Designing a minibinder against a Kentron PIN domain protein

The target is a predicted nucleic acid-binding protein containing a PIN domain, from unclassified Candidatus Kentron.

Target sequence, possibly one domain of the protein: MDIVIDASAILTVIVDEPERNRVIEITTGHSLVGPGSLPWEIGNAFSSMLKRHRLSLKDAQQGLSIFQSVPIRYLAVDLENAVSIAHANNLYAYDAYFLDCASRHAVPLLTLDRPLRRATERIGVHVLEI

Starting minibinder sequence: MTEAELEELERFLRRAKKVKSEEEAKELLDEFKKFLKNTDLPDETKKLMFNFFELAVYQHLAKQRKKQ

Co-folded model of the target and the binder:
């Protein structure tokens, strides 16, 4: 089946070993999908790590190269609906793109972000257990 | 990373696309871990690269099984 994966789940794969194994376990055998904004959020996280001197630029580029090899399909979202979801649930639009993506395509969401999990449950979209 | 190490990384990424079984995936991950151990990369960077590579390997395996 398809699973919408957000940036928090992907980043947990790289930094938090306990949830890392759980994310791998949940995603094994399934296709990863997400809004087109997902790579931009990954890029922003790496930029943040560079600003905090957690990685060199060359190391970040190698990590991004490997991320780009992960076969993720990017699906359309409805911007007006995403903004409506964000407003109703006190989220930023970046988070709402994942909810709209999951809702529009009738696929479950995998996220470790608690506010996003709660919003997903509120709008009746299936959120995967972690 | 040296140019030689970058070329080796590219070879690992190509191998990941062709993995056909869990046994091959585990062997490839072990080889990649040894490759990273021999680099001068910081430990945090090695963890990051290994974890993304593991995700990539198992996602490619899932794609291959759908083709079969």
């Amino acid at each position: 089946m398809d699973i919408v994966i957000d940036a928090s789940a992907i980043l947990t794969v790289i930094v938090d070993e306990p949830e890392r194994n759980r994310v791998i376990e949940i995603t094994t055998g399934h296709s990863l999908v997400g809004p087109g904004s997902l790579p931009w959020e990954i890029g922003n996280a790496f930029s943040s790590m560079l600003k905090r001197h957690r990685l060199s630029l060359k190391d970040a580029q190698q990590g991004l190269s490997i991320f780009q090899s992960v076969p993720i399909r990017y699906l359309a979202v409805d911007l007006e609906n995403a903004v409506s979801i964000a407003h109703a649930n006190n989220l930023y639009a970046y988070d709402a793109y994942f909810l709209d993506c999951a809702s529009r395509h009738a696929v479950p969401l995998l996220t470790l972000d608690r506010p996003l999990r709660r919003a997903t449950e509120r709008i009746g979209v299936h959120v995967l257990e972690i | 990373m040296t140019e030689a190490e970058l070329e080796e990384l590219e070879r690992f990424l190509r191998r990941a696309k062709k993995v056909k079984s869990e046994e091959e995936a585990k062997e490839l991950l072990d080889e990649f871990k040894k490759f990273l151990k021999n680099t001068d990369l910081p430990d945090e960077t090695k963890k990051l690269m290994f974890n993304f590579f593991e995700l990539a390997v198992y996602q490619h395996l899932a794609k291959q099984r759908k083709k079969q």

Nothing here is measured in a lab: a model predicts the structures, and its assessment of each interface decides the outcome.

What happens with Thr45Asn/Leu48Asn, two replacements in the binder's third helix? The design ranks lower than the start, which remains the running best. Neither is placed reliably on the target, so contacts cannot explain the drop. Asparagine is polar and a poor helix former, and either property might contribute.

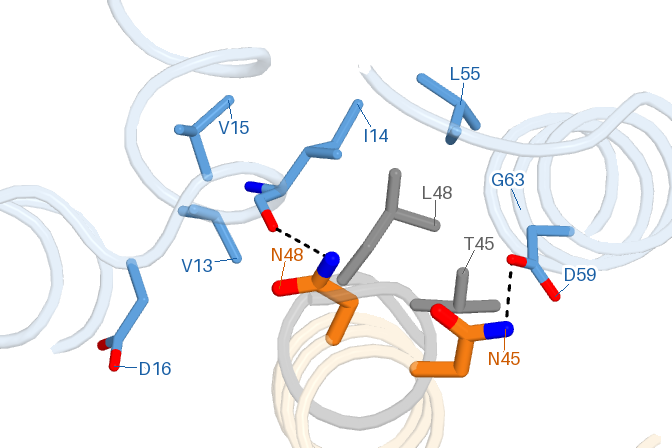
Binder replacements Thr45Asn/Leu48Asn, with old side chains in gray, new ones in orange, and target residues including Ile14, Leu55 and Asp59 in blue. Here and below, any dashes link polar atoms that lie close in one sampled model; only those that persist from model to model count as bonds in the text.

Does Leu13Ile, in the binder's first helix, make a difference? It is predicted to be tolerated, with no real change, and is not kept. The isoleucine only grazes target Ser65, Ile66 and Ser69, so exchanging one hydrophobic isomer for another probably adds little.

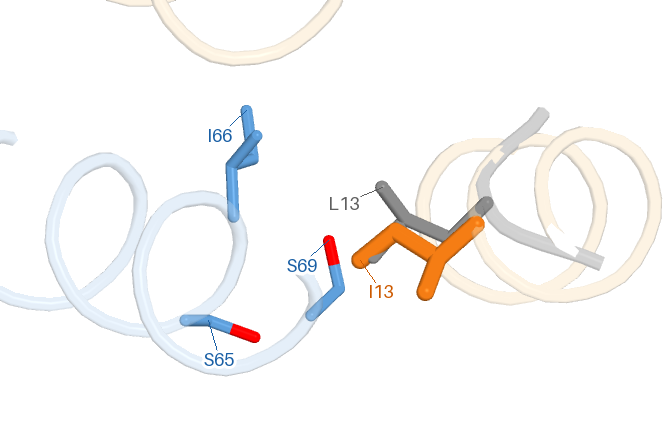
Binder Leu13Ile beside target Ser65, Ile66 and Ser69.

What about Leu9Thr/Tyr58Thr/Gln59Met, spanning the binder's first and third helices? The ranking is essentially unchanged, and the start stays the running best. Binder Thr9 brushes target Gln62, Thr58 rests on target Thr28, and Met59 lies against target Thr27, Leu32, Val70 and Pro71. Methionine seems suited to that largely nonpolar patch, but plausible contacts alone do not ensure a gain.

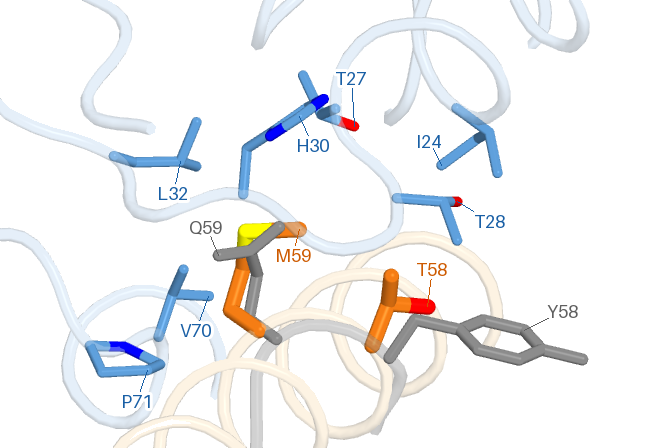
Binder Tyr58Thr/Gln59Met with target residues including Thr27, Thr28, Leu32, Val70 and Pro71.

How does the binder respond to Phe50Leu in its third helix? The modelled interface neither improves nor deteriorates, and the replacement is set aside. With either the aromatic ring or the smaller leucine, the binder has no dependable placement from which to read contacts.

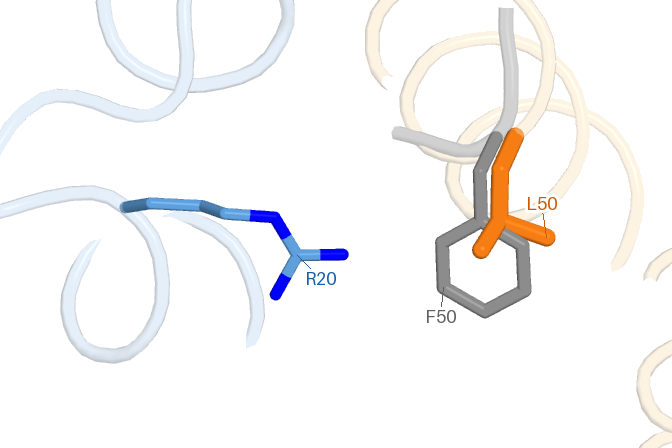
Binder Phe50Leu shown with target Arg20.

And Asn51His, one position along the binder? This is predicted to strengthen binding, and the design becomes the running best. The binder now takes a defined position, with His51 hydrogen bonding to target Thr12 and the backbone of target Ile10 while lying against target Arg20, Val23 and Ile24. Histidine offers both polar atoms and a flat ring, which may suit this mixed surface better than a small amide.

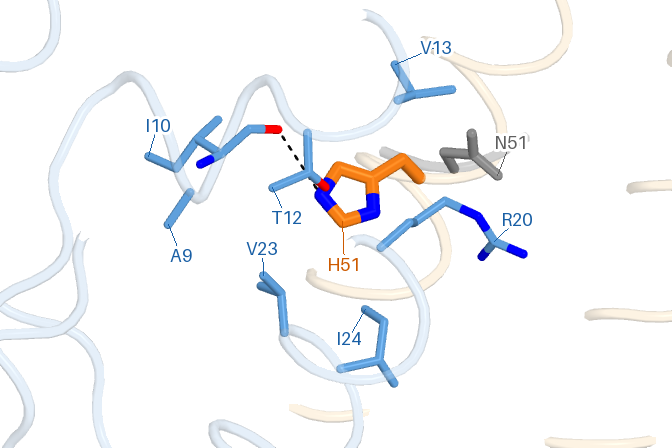
Binder Asn51His among target residues including Ile10, Thr12, Arg20, Val23 and Ile24.

What follows from Leu9Met/Leu41Met/Tyr58Lys, in the binder's first helix, a loop and the third helix? The modelled interface deteriorates sharply, and none is kept. In the running best, binder Leu9 touches target Ile66, Leu41 touches target Asp59, and Tyr58 covers target Ile24 and Thr28. The new design has no reliable placement. Trading an aromatic surface for a charged chain could be costly, but the three effects cannot be separated.

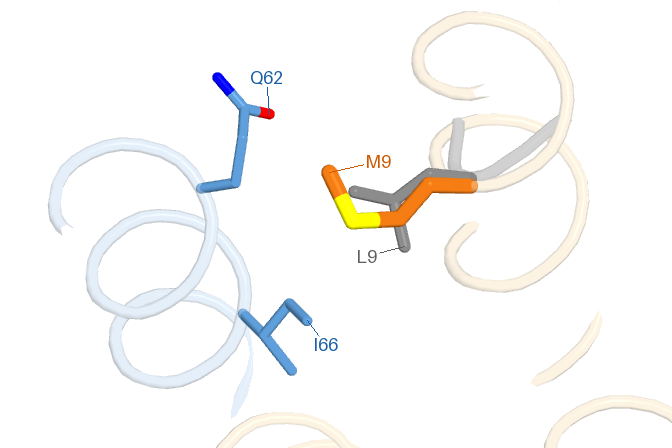
Binder Leu9Met, overlaid on the earlier design's pose, with target Gln62 and Ile66.

What does Leu41Glu do alone in that binder loop? It is predicted to be very damaging, so the leucine stays. Leu41 sits against target Asp59, and with glutamate there the model no longer settles on a position for the binder. Repulsion between the two acids is a reasonable inference, although it would not explain the previous design, with its neutral methionine.

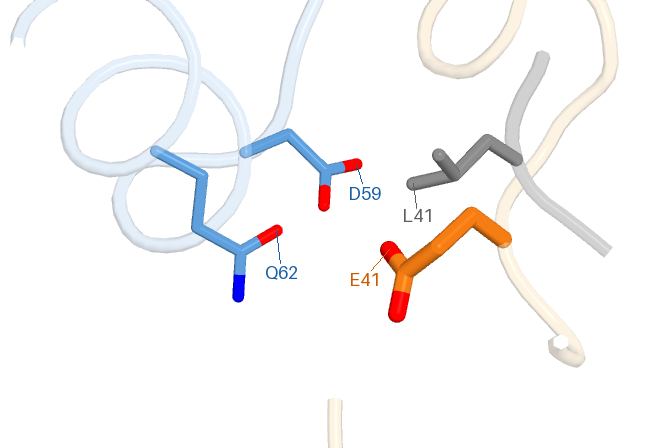
Binder Leu41Glu near target Asp59 and Gln62.

How does Lys47Ser/Leu48Ile/Phe52Leu fare, all within the binder's third helix? It ranks far higher and becomes the running best. Where binder Lys47 leaned on target Val13, serine hydrogen bonds to target Arg20. Binder residue 48 shifts from target Val13 and Phe46 to the hydrophobic group of target Ile14, Phe46 and Leu55. At binder position 52, leucine gives up target Ile10, Leu11 and Phe46, keeps Gly63, Ile66 and Phe67, and adds Ile14.

Elsewhere, binder Thr45 gains a hydrogen bond to target Asp59 and binder Gln59 reaches target Val70. Binder Leu41 and Met49 leave target Asp59 and Gly63 respectively, and His51 loses its bond to the target backbone. The helix seems to reseat itself in a better fit, though no single replacement can take the credit.

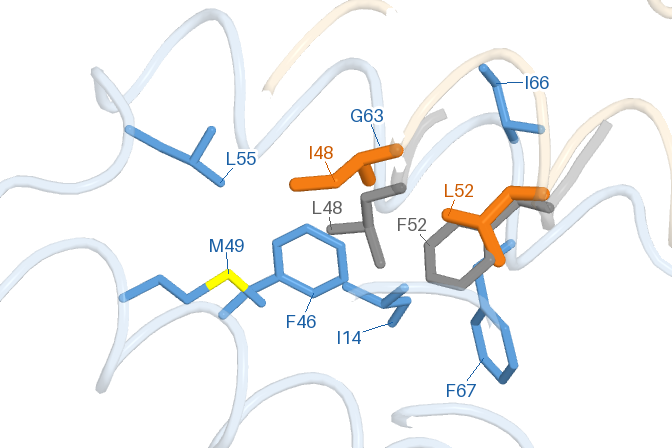
Binder Leu48Ile/Phe52Leu with target residues including Ile14, Phe46, Leu55, Ile66 and Phe67.

What if two helical leucines of the binder turn aromatic, in Leu9Phe/Leu55Trp? The pair is predicted to weaken binding greatly and is dropped. Phe9 keeps the contacts with target Gln62 and Ile66. Binder Leu55 touched target Val70, whereas tryptophan also reaches target Ile5, Ile10, Val13, Ile24 and Leu32 and hydrogen bonds to Thr27. Yet despite some gains elsewhere, binder Leu52, Glu54 and Ala56 lose target Phe67, Ile24 and Val70 respectively. The added bulk may win its contacts by displacing its neighbours.

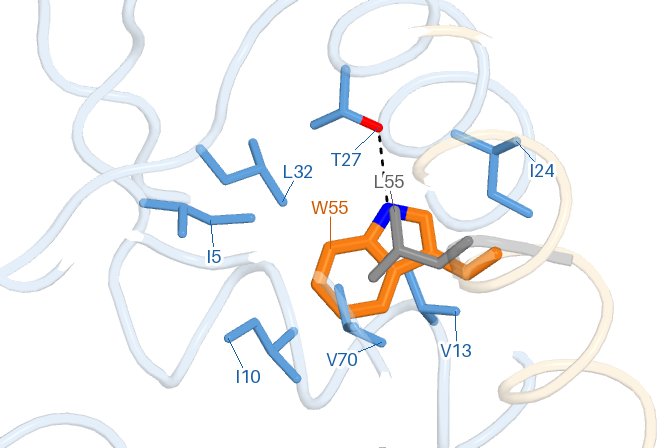
Binder Leu55Trp among target residues including Ile10, Ile24, Thr27, Leu32 and Val70.

Where does Leu6Arg/Glu54Arg/His60Tyr, in the first and third helices, leave the binder? It ranks about level with the running best and is not carried forward. Binder residue 6 exchanges contact with target Gln62 for a position near the like charge of target Lys58. Arg54 still lies on target Ile24, and Tyr60, like histidine, touches target Pro71 and bonds to the backbone of target Ser69. These preserved contacts may explain the tolerance.

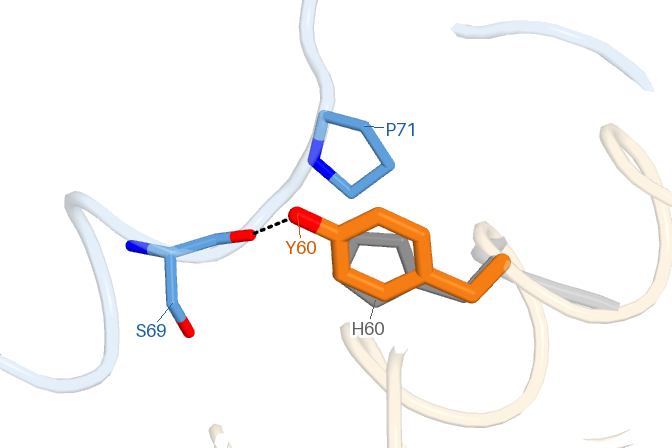
Binder His60Tyr beside target Ser69 and Pro71.

What comes of shrinking two binder side chains with Leu6Val/His51Gly? The modelled interface improves, giving a new running best. Val6 maintains the contact with target Gln62. His51, which by now only leans on target Arg20, gives way to a glycine that skims target Val13, Arg20 and Ile24. The backbone of binder Ser47 gains a hydrogen bond to target Arg20 and binder Leu55 meets target Ile24, while Thr45 loses its bond to target Asp59. Removing the ring may let the reseated helix lie closer, although the valine could also contribute.

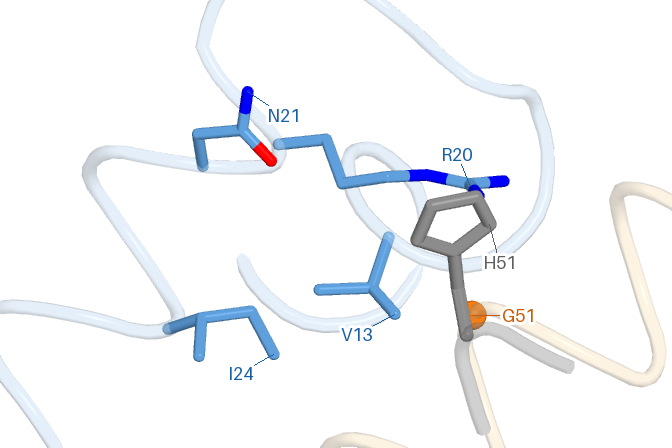
Binder His51Gly with target Val13, Arg20, Asn21 and Ile24.

What is the effect of Glu44Val/Ser47Ala, early in the binder's third helix? It is expected to hurt, and the running best stands. Glu44 formed a salt bridge with target Arg54, whereas valine scarcely reaches target Arg54 and Leu55. Ser47 hydrogen bonded to target Arg20, whereas alanine just brushes target Ile14. Binder Thr45 regains its bond to target Asp59 and binder Glu54 pairs with target Arg20, but these apparently do not make up for the lost polar partnerships.

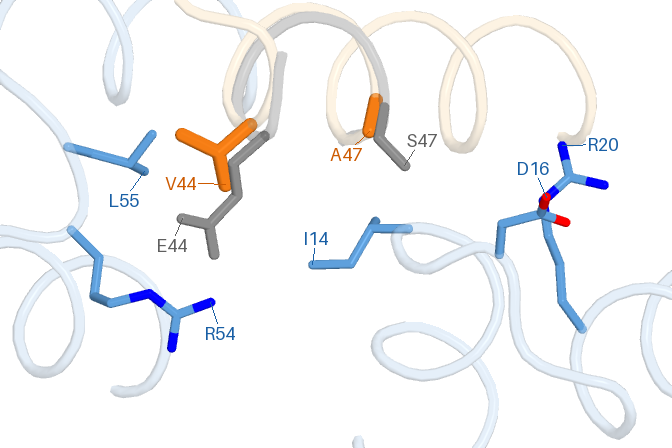
Binder Glu44Val/Ser47Ala with target Ile14, Asp16, Arg20, Arg54 and Leu55.

Back in the binder's first helix, what does Val6Ser/Leu13Phe bring? The design ranks lower and is discarded. Serine has no steady contact where valine touched target Gln62, while Phe13 stays on target Ile66. Binder Leu9 loses both of those target residues, though Thr45 again bonds to target Asp59. Either replacement might be loosening the first helix's fit.

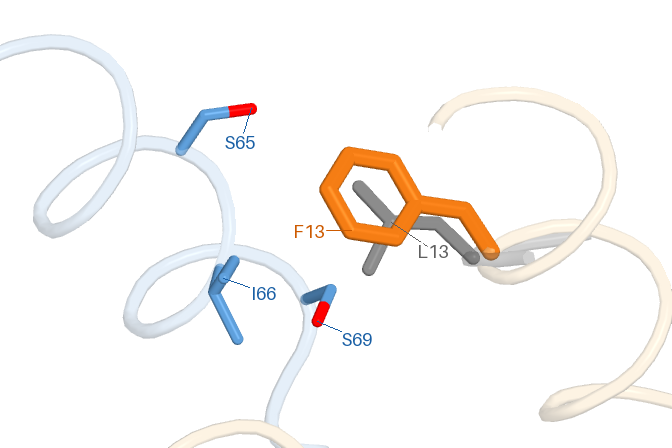
Binder Leu13Phe beside target Ser65, Ile66 and Ser69.

How do two amides, Glu44Gln/Leu55Asn, do in the binder's third helix? They are predicted to weaken binding severely, and neither is kept. The running best has binder Glu44 paired with target Arg54 and binder Leu55 against target Ile24 and Val70, but this design cannot be placed with confidence. Losing the charge and putting a polar group on a hydrophobic patch are both plausible causes.

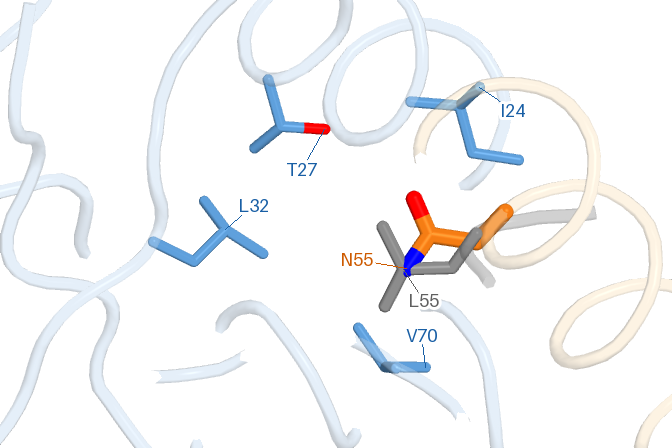
Binder Leu55Asn with target Ile24, Thr27, Leu32 and Val70.

And Ile48Leu/Leu55Asp, on the same binder helix? This ranks far lower, leaving the running best unchanged. Binder Ile48 had nestled against target Ile14, Phe46 and Leu55, and now no trustworthy pose emerges. Since leucine at 48 allowed a defined pose earlier, suspicion falls on the aspartate, whose charge would be costly to bury against target Ile24 and Val70. That remains an inference.

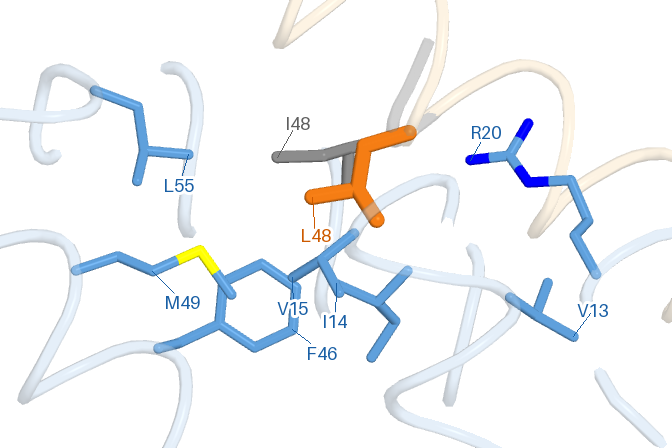
Binder Ile48Leu, overlaid on the earlier design's pose, with target residues including Ile14, Phe46 and Leu55.

What does the binder replacement Ile48Met do by itself? It is predicted to be advantageous and is kept. Methionine retains target Ile14, Phe46 and Leu55 and extends to target Gly63. Binder Ser47 adds a hydrogen bond to target Asp16, while binder Leu55 slips off target Ile24. The longer, flexible side chain probably fits this hydrophobic site more fully than branched isoleucine.

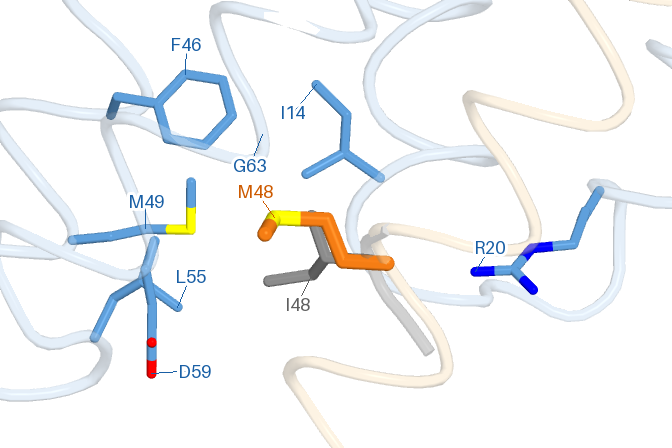
Binder Ile48Met among target residues including Ile14, Phe46, Leu55 and Gly63.

This design is the best overall. It carries Leu6Val/Lys47Ser/Leu48Met/Asn51Gly/Phe52Leu, ranks far higher than the start, and has a confidently predicted interface.

Final sequence: MTEAEVEELERFLRRAKKVKSEEEAKELLDEFKKFLKNTDLPDETKSMMFGLFELAVYQHLAKQRKKQ

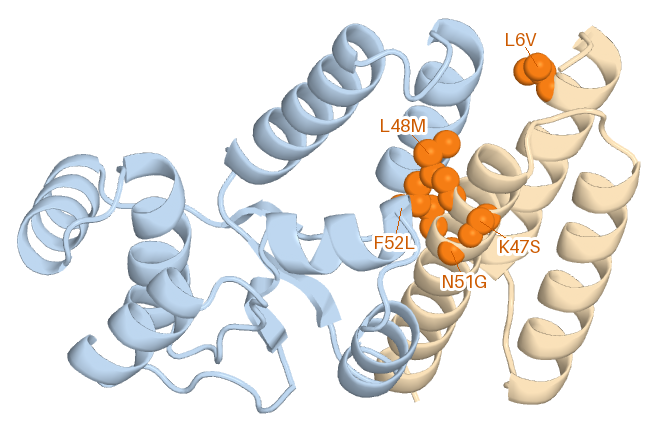
The whole final complex, with the target in pale blue, the binder in pale orange, and side chains that differ from the start as orange spheres.

What, then, does this target want? The predictions favor a helix presenting medium-sized, nonaromatic hydrophobic side chains: binder Met48 against target Ile14, Phe46 and Leu55, binder Leu52 against target Ile14, Ile66 and Phe67, and binder Leu55 against target Val70. In this arrangement a very small residue appears to suit binder position 51. From the first helix, binder Leu9 and Leu13 add cover for target Ile66.

Around that core, the favored designs offer polar partners: binder Glu44 for target Arg54, Thr45 for target Asp59, and Ser47 for target Asp16 and Arg20. Farther along, binder Gln59 and His60 hydrogen bond to the target backbone, though replacements there were tolerated in combination, and binder Lys66, never varied, pairs with target Asp2.

The predictions disfavor an acid at binder position 41 when it lies near target Asp59. With the caution that these replacements came in pairs, they also argue against polar, charged or very bulky residues at binder position 55, against making 44 and 47 nonpolar, and against aromatic rings at 9 and 13.